Antibody interface changes against a molybdopterin synthase sulfur carrier subunit

This site on the Planctomycetota molybdopterin synthase sulfur carrier subunit poses a mixed chemical problem: largely nonpolar strands lie alongside helices bearing both charges and a glycine-rich tail.

Target sequence: MKLTLEWMSQLRVAAGTALQVLDCPDGVHLTEALEQAIAELPDDRSEALRPLVLVDGRRVSALLVALDGVQVLTDGNPELRPGSTLVLSSPIAGG

Starting antibody Fv: VH: EVQLQQSGPELVKPGASVKISCKASGYVSIFDHFNWMKQSPEKSLEWIGEIMLFFGITTDNQKFKAKATLTVDKSSSTAYMQLKSLTSEDSAVYYCARDLADYWGQGTSVTVSS VL: DIVLTQSPASLAVSLGQRATISCRASESVRKNLLNFLQWYQQKPGQPPKVLIYAADELESGVPARFSGSGSGTDFSLNIHPVEEDDIAMYFCQQHVAAPLTFGGGTKLEIK

Predicted complex (target, then binder):
């Protein structure tokens, strides 16, 4: 199934791209999709991005995530649907 | 793609206030930030602060906290900056910029003259 | 606040030669293996335009004659070969920590 990720702010800098399209297994959950997205980037991007997104297989608490452009995900690890779009952002440090 | 349109130039007297608008056209993401910068003649750019369009959450430069107030109208995709108690030192071009300052408005000239 | 010091303040370079602009940060702008430093070009009467992000990554549509280098606190923007279209002000900017800060700028001219 296809997913689209929009990396914003410092995450865009770390990822080296604003948009990433994934082809994931059906029934993928949020953290699994994030792990796959990170792993598909070049190694230097993956190393920079991972600590901003995932720690110990869980999303970083400061990570902002929205599903389908409008649904902010405050916590949890939902199953994603085909064609879903994720918007991801990280606040600037010190702010 | 995305364009930022700022309000026109302002010529004002000392002590007055001015409100500058910055309207985004095109796609705006739920976590988009609007940044505000001041550029005085022969001075570097200074960051005033940022505001999230959909949530109204601000991060302010303490240097400008008493001078500038940032607000948003999410229904019109418009950010605002109000400058108060204007002095000649506030005369500058003011810019809005999206996200990490990768898309900039055309600038708004503010001239404070007695 | 992180202070960015640019040098030189003004630079005159012959067409086809190399221009080198320095930016020094008072504190490291490196976080998670990336340098959160951008370079901007500003032509007269225009807003700044991003050239380089992450200290050394070329923004889409920017000519390859622009390049960035450096890490931590010391950074350089290189333009080689210099063309007439490069007459502008150049700024570095950090976005590792609020408040966001800019260098004082470097004016590039053709001699």
């Amino acid at each position: 199934m296809k997913l689209t990720l929009e990396w914003m702010s410092q995450l865009r800098v770390a990822a080296g791209t604003a948009l990433q399209v994934l082809d994931c297994p059906d029934g993928v959950h949020l953290t699994e999709a994030l792990e796959q997205a990170i792993a598909e980037l070049p190694d230097d991007r993956s190393e920079a991005l991972r600590p901003l997104v995932l720690v110990d297989g869980r999303r970083v608490s400061a990570l902002l995530v929205a599903l389908d452009g409008v649904q902010v995900l405050t916590d949890g690890n939902p199953e994603l649907r085909p064609g879903s779009t994720l918007v991801l952002s990280s606040p600037i440090a010190g702010g | 793609e995305v364009q930022l349109q700022q309000s026109g130039p302002e010529l004002v007297k000392p002590g007055a206030s001015v409100k500058i608008s910055c309207k985004a056209s095109g796609y705006v993401s739920i976590f988009d930030h609007f940044n505000w910068m001041k550029q005085s003649p022969e001075k570097s750019l200074e960051w005033i602060g940022e505001i999230m369009l959909f949530f109204g959450i601000t991060t302010d430069n303490q240097k400008f906290k008493a001078k500038a107030t940032l607000t948003v109208d999410k229904s019109s995709s418009t950010a605002y900056m109000q400058l108060k108690s204007l002095t000649s030192e506030d005369s500058a071009v003011y810019y809005c910029a999206r996200d990490l300052a990768d898309y900039w408005g055309q600038g708004t000239s503010v001239t404070v003259s007695s | 606040d992180i202070v960015l010091t640019q040098s030189p303040a003004s630079l005159a370079v012959s067409l086809g030669q190399r221009a080198t602009i320095s930016c020094r940060a008072s504190e490291s702008v490196r976080k998670n293996l990336l340098n959160f430093l951008q370079w901007y070009q500003q032509k007269p009467g225009q807003p700044p335009k991003v050239l380089i992000y992450a200290a050394d990554e070329l923004e889409s549509g920017v000519p390859a004659r622009f390049s960035g280098s450096g890490s931590g606190t010391d950074f350089s923007l290189n333009i080689h070969p210099v063309e007439e279209d490069d007459i502008a002000m150049y700024f570095c900017q950090q976005h590792v920590a609020a408040p966001l800060t800019f260098g004082g700028g470097t004016k590039l001219e053709i001699k």

All structures and binding outcomes here are model predictions, not laboratory measurements. Antibody residues are labelled heavy or light, and their contact partners belong to the target. Numbering is sequential along each chain. Each step modifies the template, the best design so far, which changes only when outperformed.

Step 1. Heavy Asp99→Ala with heavy Leu100→Val underperforms in silico. In CDR-H3, alanine gives up the aspartate's hydrogen bonds to Ser9 and salt bridge with Arg12, while valine still rests against Ser9. The missing carboxylate may matter, but the replacements are not tested separately.

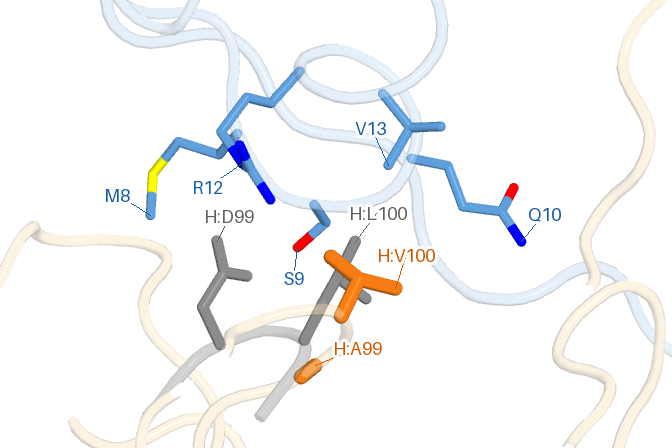
Heavy Asp99→Ala and Leu100→Val near target Ser9 and Arg12, with old side chains gray, new ones orange and target residues blue. Throughout, dashed lines are the polar contacts of just the one model drawn; the discussion ignores those that don't recur across predictions.

Step 2. Heavy Tyr27→Ser and Ile30→Val make binding less likely, by the model. In CDR-H1, serine loses the tyrosine's hydrogen bond and packing with Glu6. The shorter valine retains Val87 but no longer reaches Ala66 or Val70, so thinner coverage of the strands is a plausible cost.

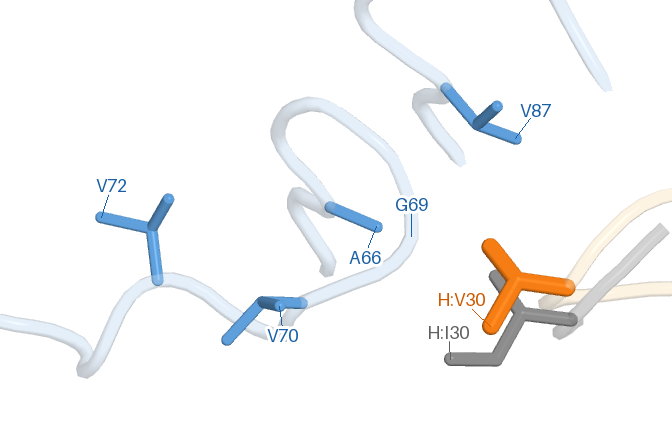
Heavy Ile30→Val with target Ala66, Val70 and Val87.

Step 3. Heavy Asp32→Leu, heavy Leu100→Thr and light Asn32→His roughly match the template in silico. Leucine only grazes Met8, as aspartate does, threonine keeps the Ser9 contact, and histidine adds Leu52 to Pro51. Heavy Asp99 loses its Ser9 hydrogen bonds without a net penalty.

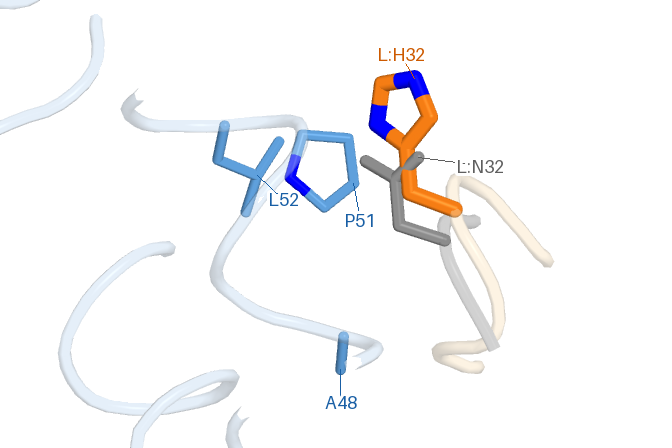
Light Asn32→His with target Pro51 and Leu52.

Step 4. Heavy Tyr27→Trp, light Leu33→Val and light Leu34→Phe leave binding about as likely, by the model. Tryptophan lets go of Glu6. In CDR-L1, valine adds Ala48 to Glu47, while phenylalanine trades Ala48 for Gln10, suggesting that packing is mostly redistributed.

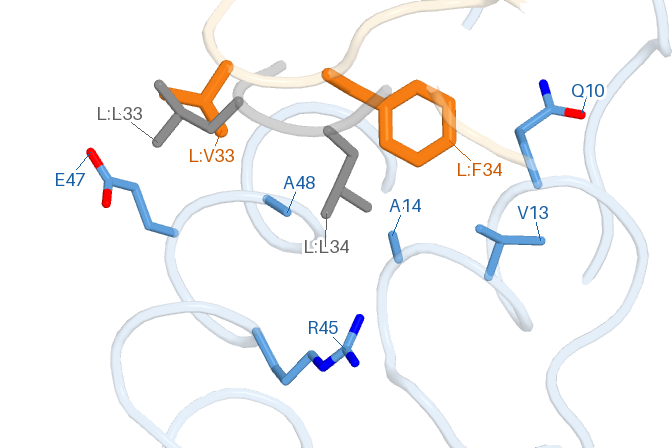
Light Leu33→Val and Leu34→Phe with target Gln10, Val13, Glu47 and Ala48.

Step 5. With heavy Met52→Phe and Leu100→Val, the design underperforms in silico. Phenylalanine in CDR-H2 turns a glancing contact with Leu64 into packing, and valine stays on Ser9. These contacts do not explain the decline.

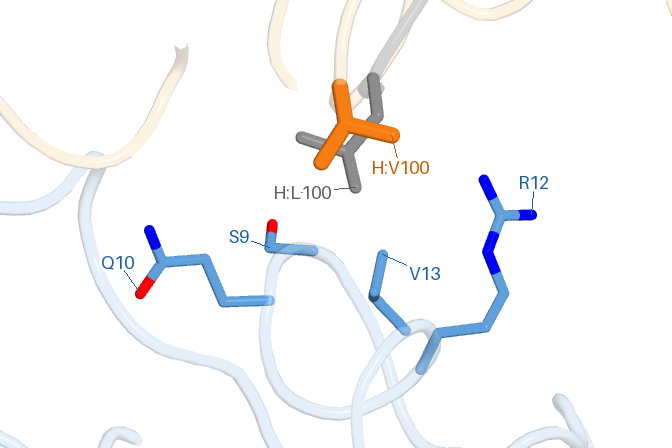
Heavy Leu100→Val with target Ser9 and Gln10.

Step 6. Heavy Phe31→Leu with light Ala54→Tyr is less likely to bind, by the model. Leucine keeps most of the ring's strand contacts but exchanges Val72 for Leu88. Tyrosine gains hydrogen bonds to Gln10 and lies against Val13 and Ala14. The pose shifts, and heavy Ile30 leaves Val70, so rearrangement may outweigh the local gains.

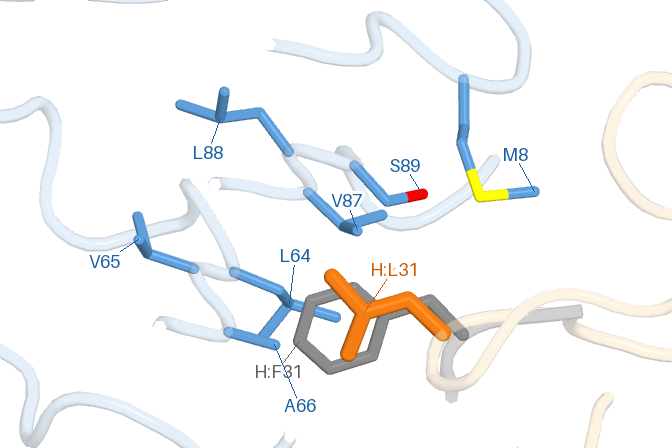
Heavy Phe31→Leu with target Leu64, Ala66, Val87 and Leu88.

Step 7. Heavy Phe55→Tyr, Asp99→Phe and Asp102→Tyr together underperform in silico. Heavy Tyr55 preserves the Val72 contact, but CDR-H3 forfeits its Ser9 hydrogen bonds and Arg12 salt bridges. Packing between heavy Phe99 and Met8 apparently fails to compensate.

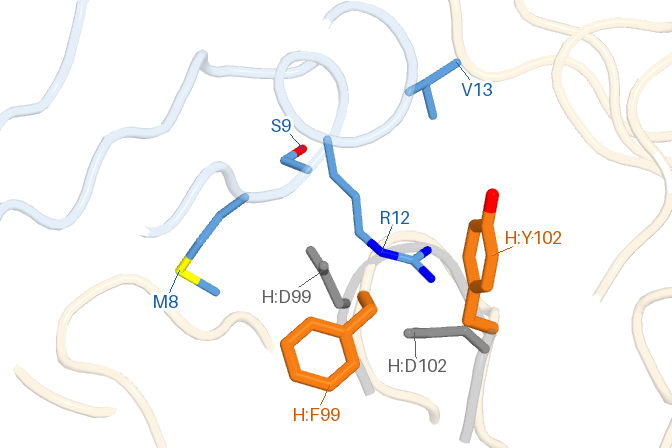
Heavy Asp99→Phe and Asp102→Tyr with target Met8, Ser9 and Arg12.

Step 8. Heavy Ser29→Arg with heavy His33→Glu outperforms in silico and becomes the template. Arginine keeps the Met8 contact and adds a salt bridge with Glu6, while glutamate, like histidine, finds no stable partner. The new charge pair is a plausible but unisolated cause. The gain comes although heavy Asp99 loses its Ser9 hydrogen bonds and heavy Asp102 its Arg12 bridge.

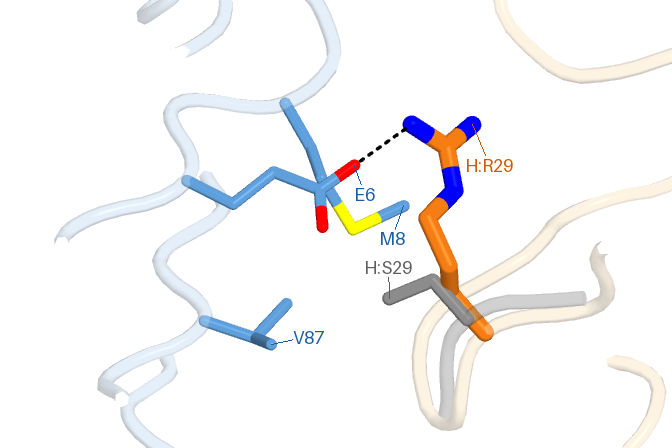
Heavy Ser29→Arg with target Glu6 and Met8.

Step 9. Heavy Asp99→Leu and light Lys31→Arg make binding far less likely, by the model. Leucine loses only a marginal Met8 contact, and arginine merely brushes Ala93. Elsewhere, heavy Tyr27 leaves Glu6 and heavy Phe31 leaves Val72, so the damage may be indirect.

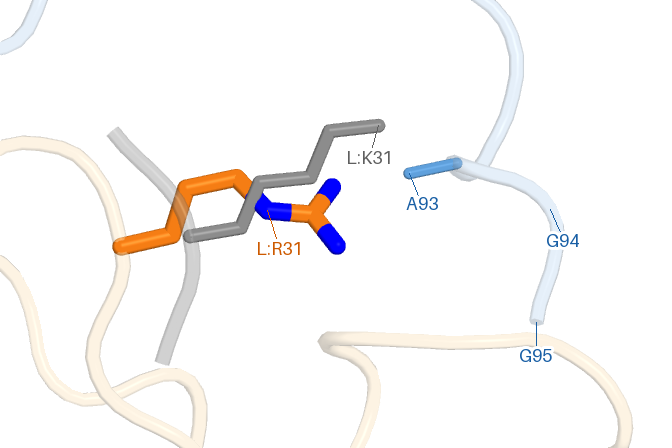
Light Lys31→Arg with target Ala93, Gly94 and Gly95.

Step 10. Heavy Tyr27→Arg with light Tyr53→Gln performs about equally in silico. A salt bridge replaces the hydrogen bond and packing at Glu6, while the framework glutamine largely withdraws from Val13. Heavy Asp102 regains Arg12, and the gains and losses may cancel.

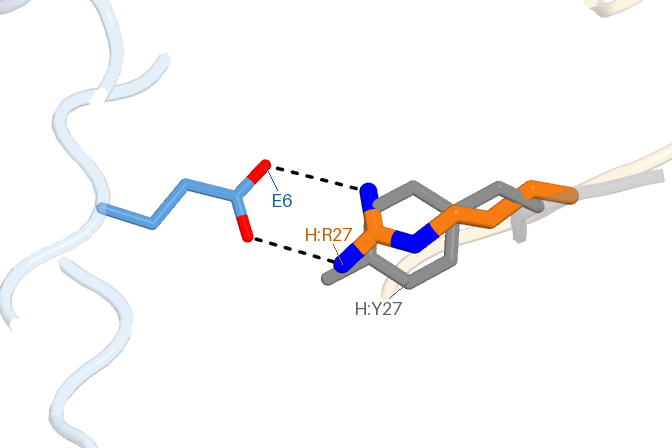
Heavy Tyr27→Arg with target Glu6.

Step 11. With light Glu57→Arg and Ala98→Thr, the design is more likely to bind, by the model, and both enter the template. In CDR-L2, arginine swaps the Arg45 salt bridge for one with Asp44 and hydrogen-bonds to the Val13 backbone, despite the like charge of nearby Arg45. In CDR-L3, where alanine only skims Ala93, threonine forms a backbone hydrogen bond with it and leans on Ile92. Either site could supply the gain.

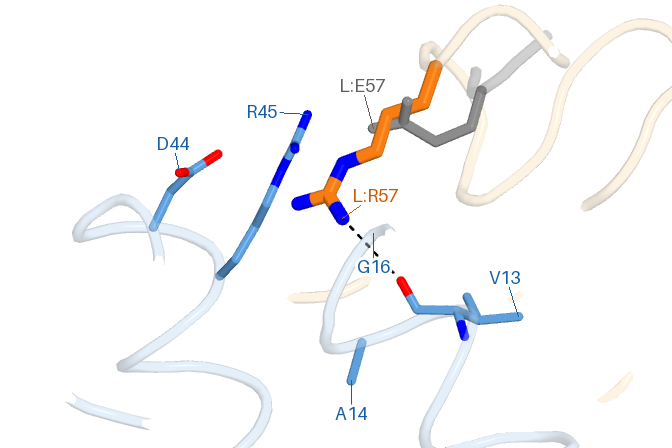
Light Glu57→Arg with target Val13, Asp44 and Arg45.

Step 12. Heavy Phe31→Arg, light Leu33→Lys and light Thr98→Ser come out about level in silico. Arginine abandons the ring's strand contacts except Met8 and pairs with Glu6. Lysine adds a salt bridge to the Glu47 packing, and serine extends backbone bonding to Gly95. These polar gains may offset the lost nonpolar contact.

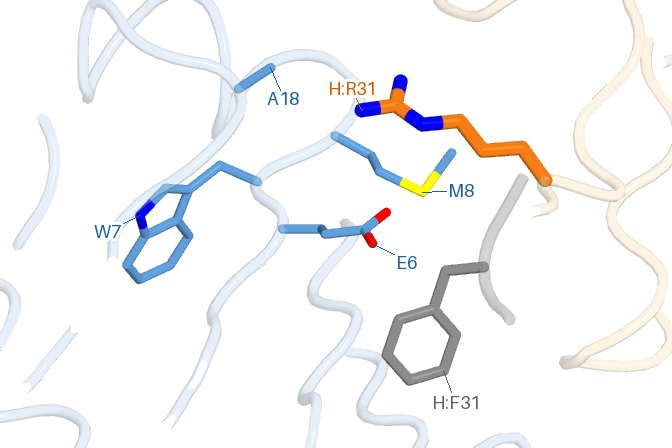
Heavy Phe31→Arg with target Glu6 and Met8, the old binder overlaid on the new pose.

Step 13. After heavy Phe55→Ile and light Leu34→Ser, binding is about as likely, by the model. Isoleucine loses Val72, which heavy Ile30 picks up. Serine trades packing against Val13, Ala14 and Ala48 for a hydrogen bond to Arg45, again suggesting compensation.

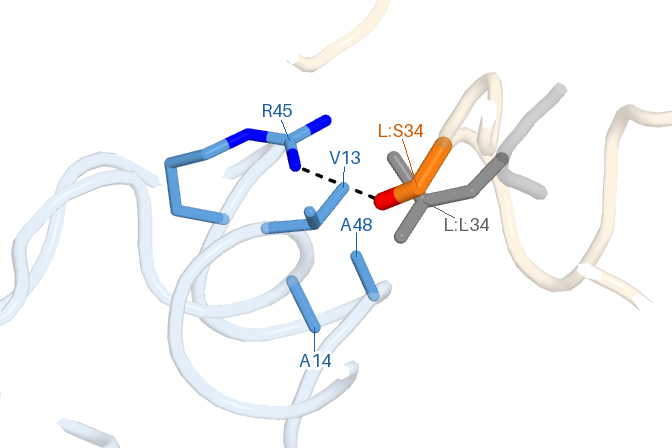
Light Leu34→Ser with target Val13, Ala14, Arg45 and Ala48.

Step 14. Heavy Glu50→Met, light Lys31→Gln and light Ala97→Met outperform the template in silico and are carried forward. Heavy Met50 gains a faint contact with Ile92, and glutamine drops one with Ala93. Light Met97 settles against Gly95, whereas alanine only grazes Ile92 and Ala93. Better nonpolar coverage of the tail may explain the joint gain.

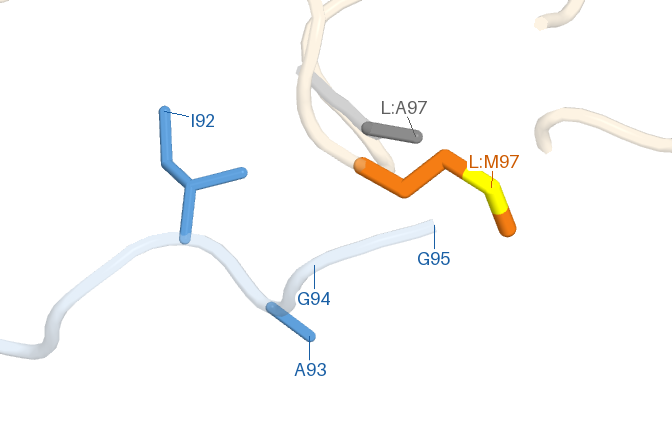
Light Ala97→Met with target Ile92, Ala93 and Gly95.

Step 15. Heavy Phe31→Met with heavy Phe55→Leu underperforms by a wide margin in silico. Methionine loses Val65 and Val72 while gaining Leu88, and leucine stays on Val72. Light Arg57 also loses its Asp44 bridge. These aliphatic side chains may seat the antibody less well than the rings.

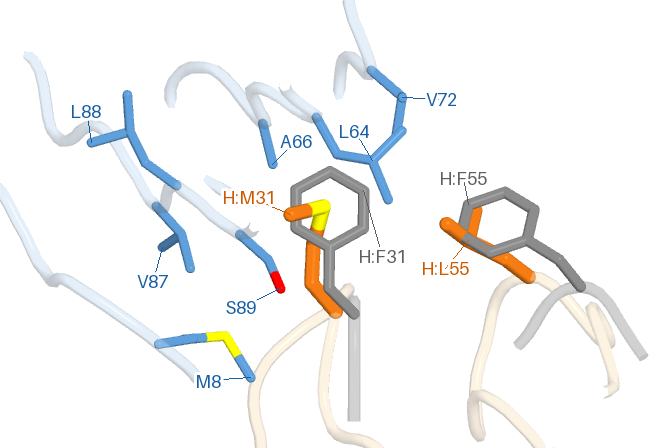
Heavy Phe31→Met and Phe55→Leu with target Leu64, Val72 and Val87.

The best design is the template from step 14, which far outperforms the start in silico and has a confidently predicted interface. It carries heavy Arg29, Glu33 and Met50 and light Gln31, Arg57, Met97 and Thr98.

Final sequence: VH: EVQLQQSGPELVKPGASVKISCKASGYVRIFDEFNWMKQSPEKSLEWIGMIMLFFGITTDNQKFKAKATLTVDKSSSTAYMQLKSLTSEDSAVYYCARDLADYWGQGTSVTVSS VL: DIVLTQSPASLAVSLGQRATISCRASESVRQNLLNFLQWYQQKPGQPPKVLIYAADRLESGVPARFSGSGSGTDFSLNIHPVEEDDIAMYFCQQHVMTPLTFGGGTKLEIK

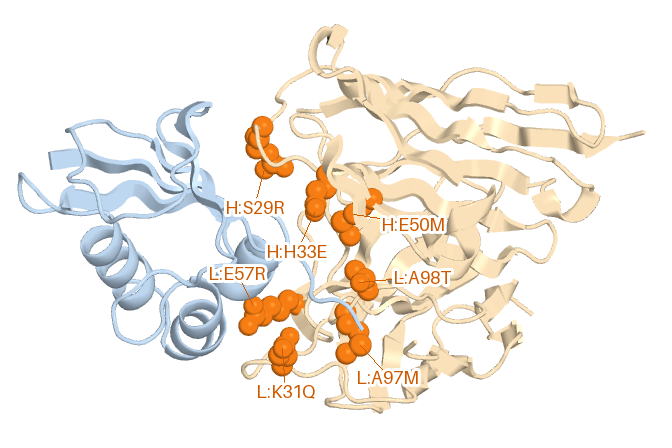
The final complex, with the target pale blue, the binder pale orange and side chains that differ from the start as orange spheres.

Because replacements always come in groups, preferences at single positions are inferences. On the strands, the predictions favor nonpolar coverage by heavy Ile30, Phe31 and Phe55, bordered by a cation at heavy 29 facing Glu6. On the helices, they favor a long, basic hydrogen-bond donor at light 57 that reaches Asp44 and the Val13 backbone, while light 32 to 34 tolerate varied chemistry. At the tail, they favor packing from light Met97 and Thr98, with backbone hydrogen bonds to Ala93 and Gly95.

The predictions disfavor leucine or methionine at heavy 31, although arginine is tolerated alongside other polar gains. They also disfavor valine at heavy 100 and nonpolar residues in place of heavy Asp99, even when that aspartate makes little direct contact with the target.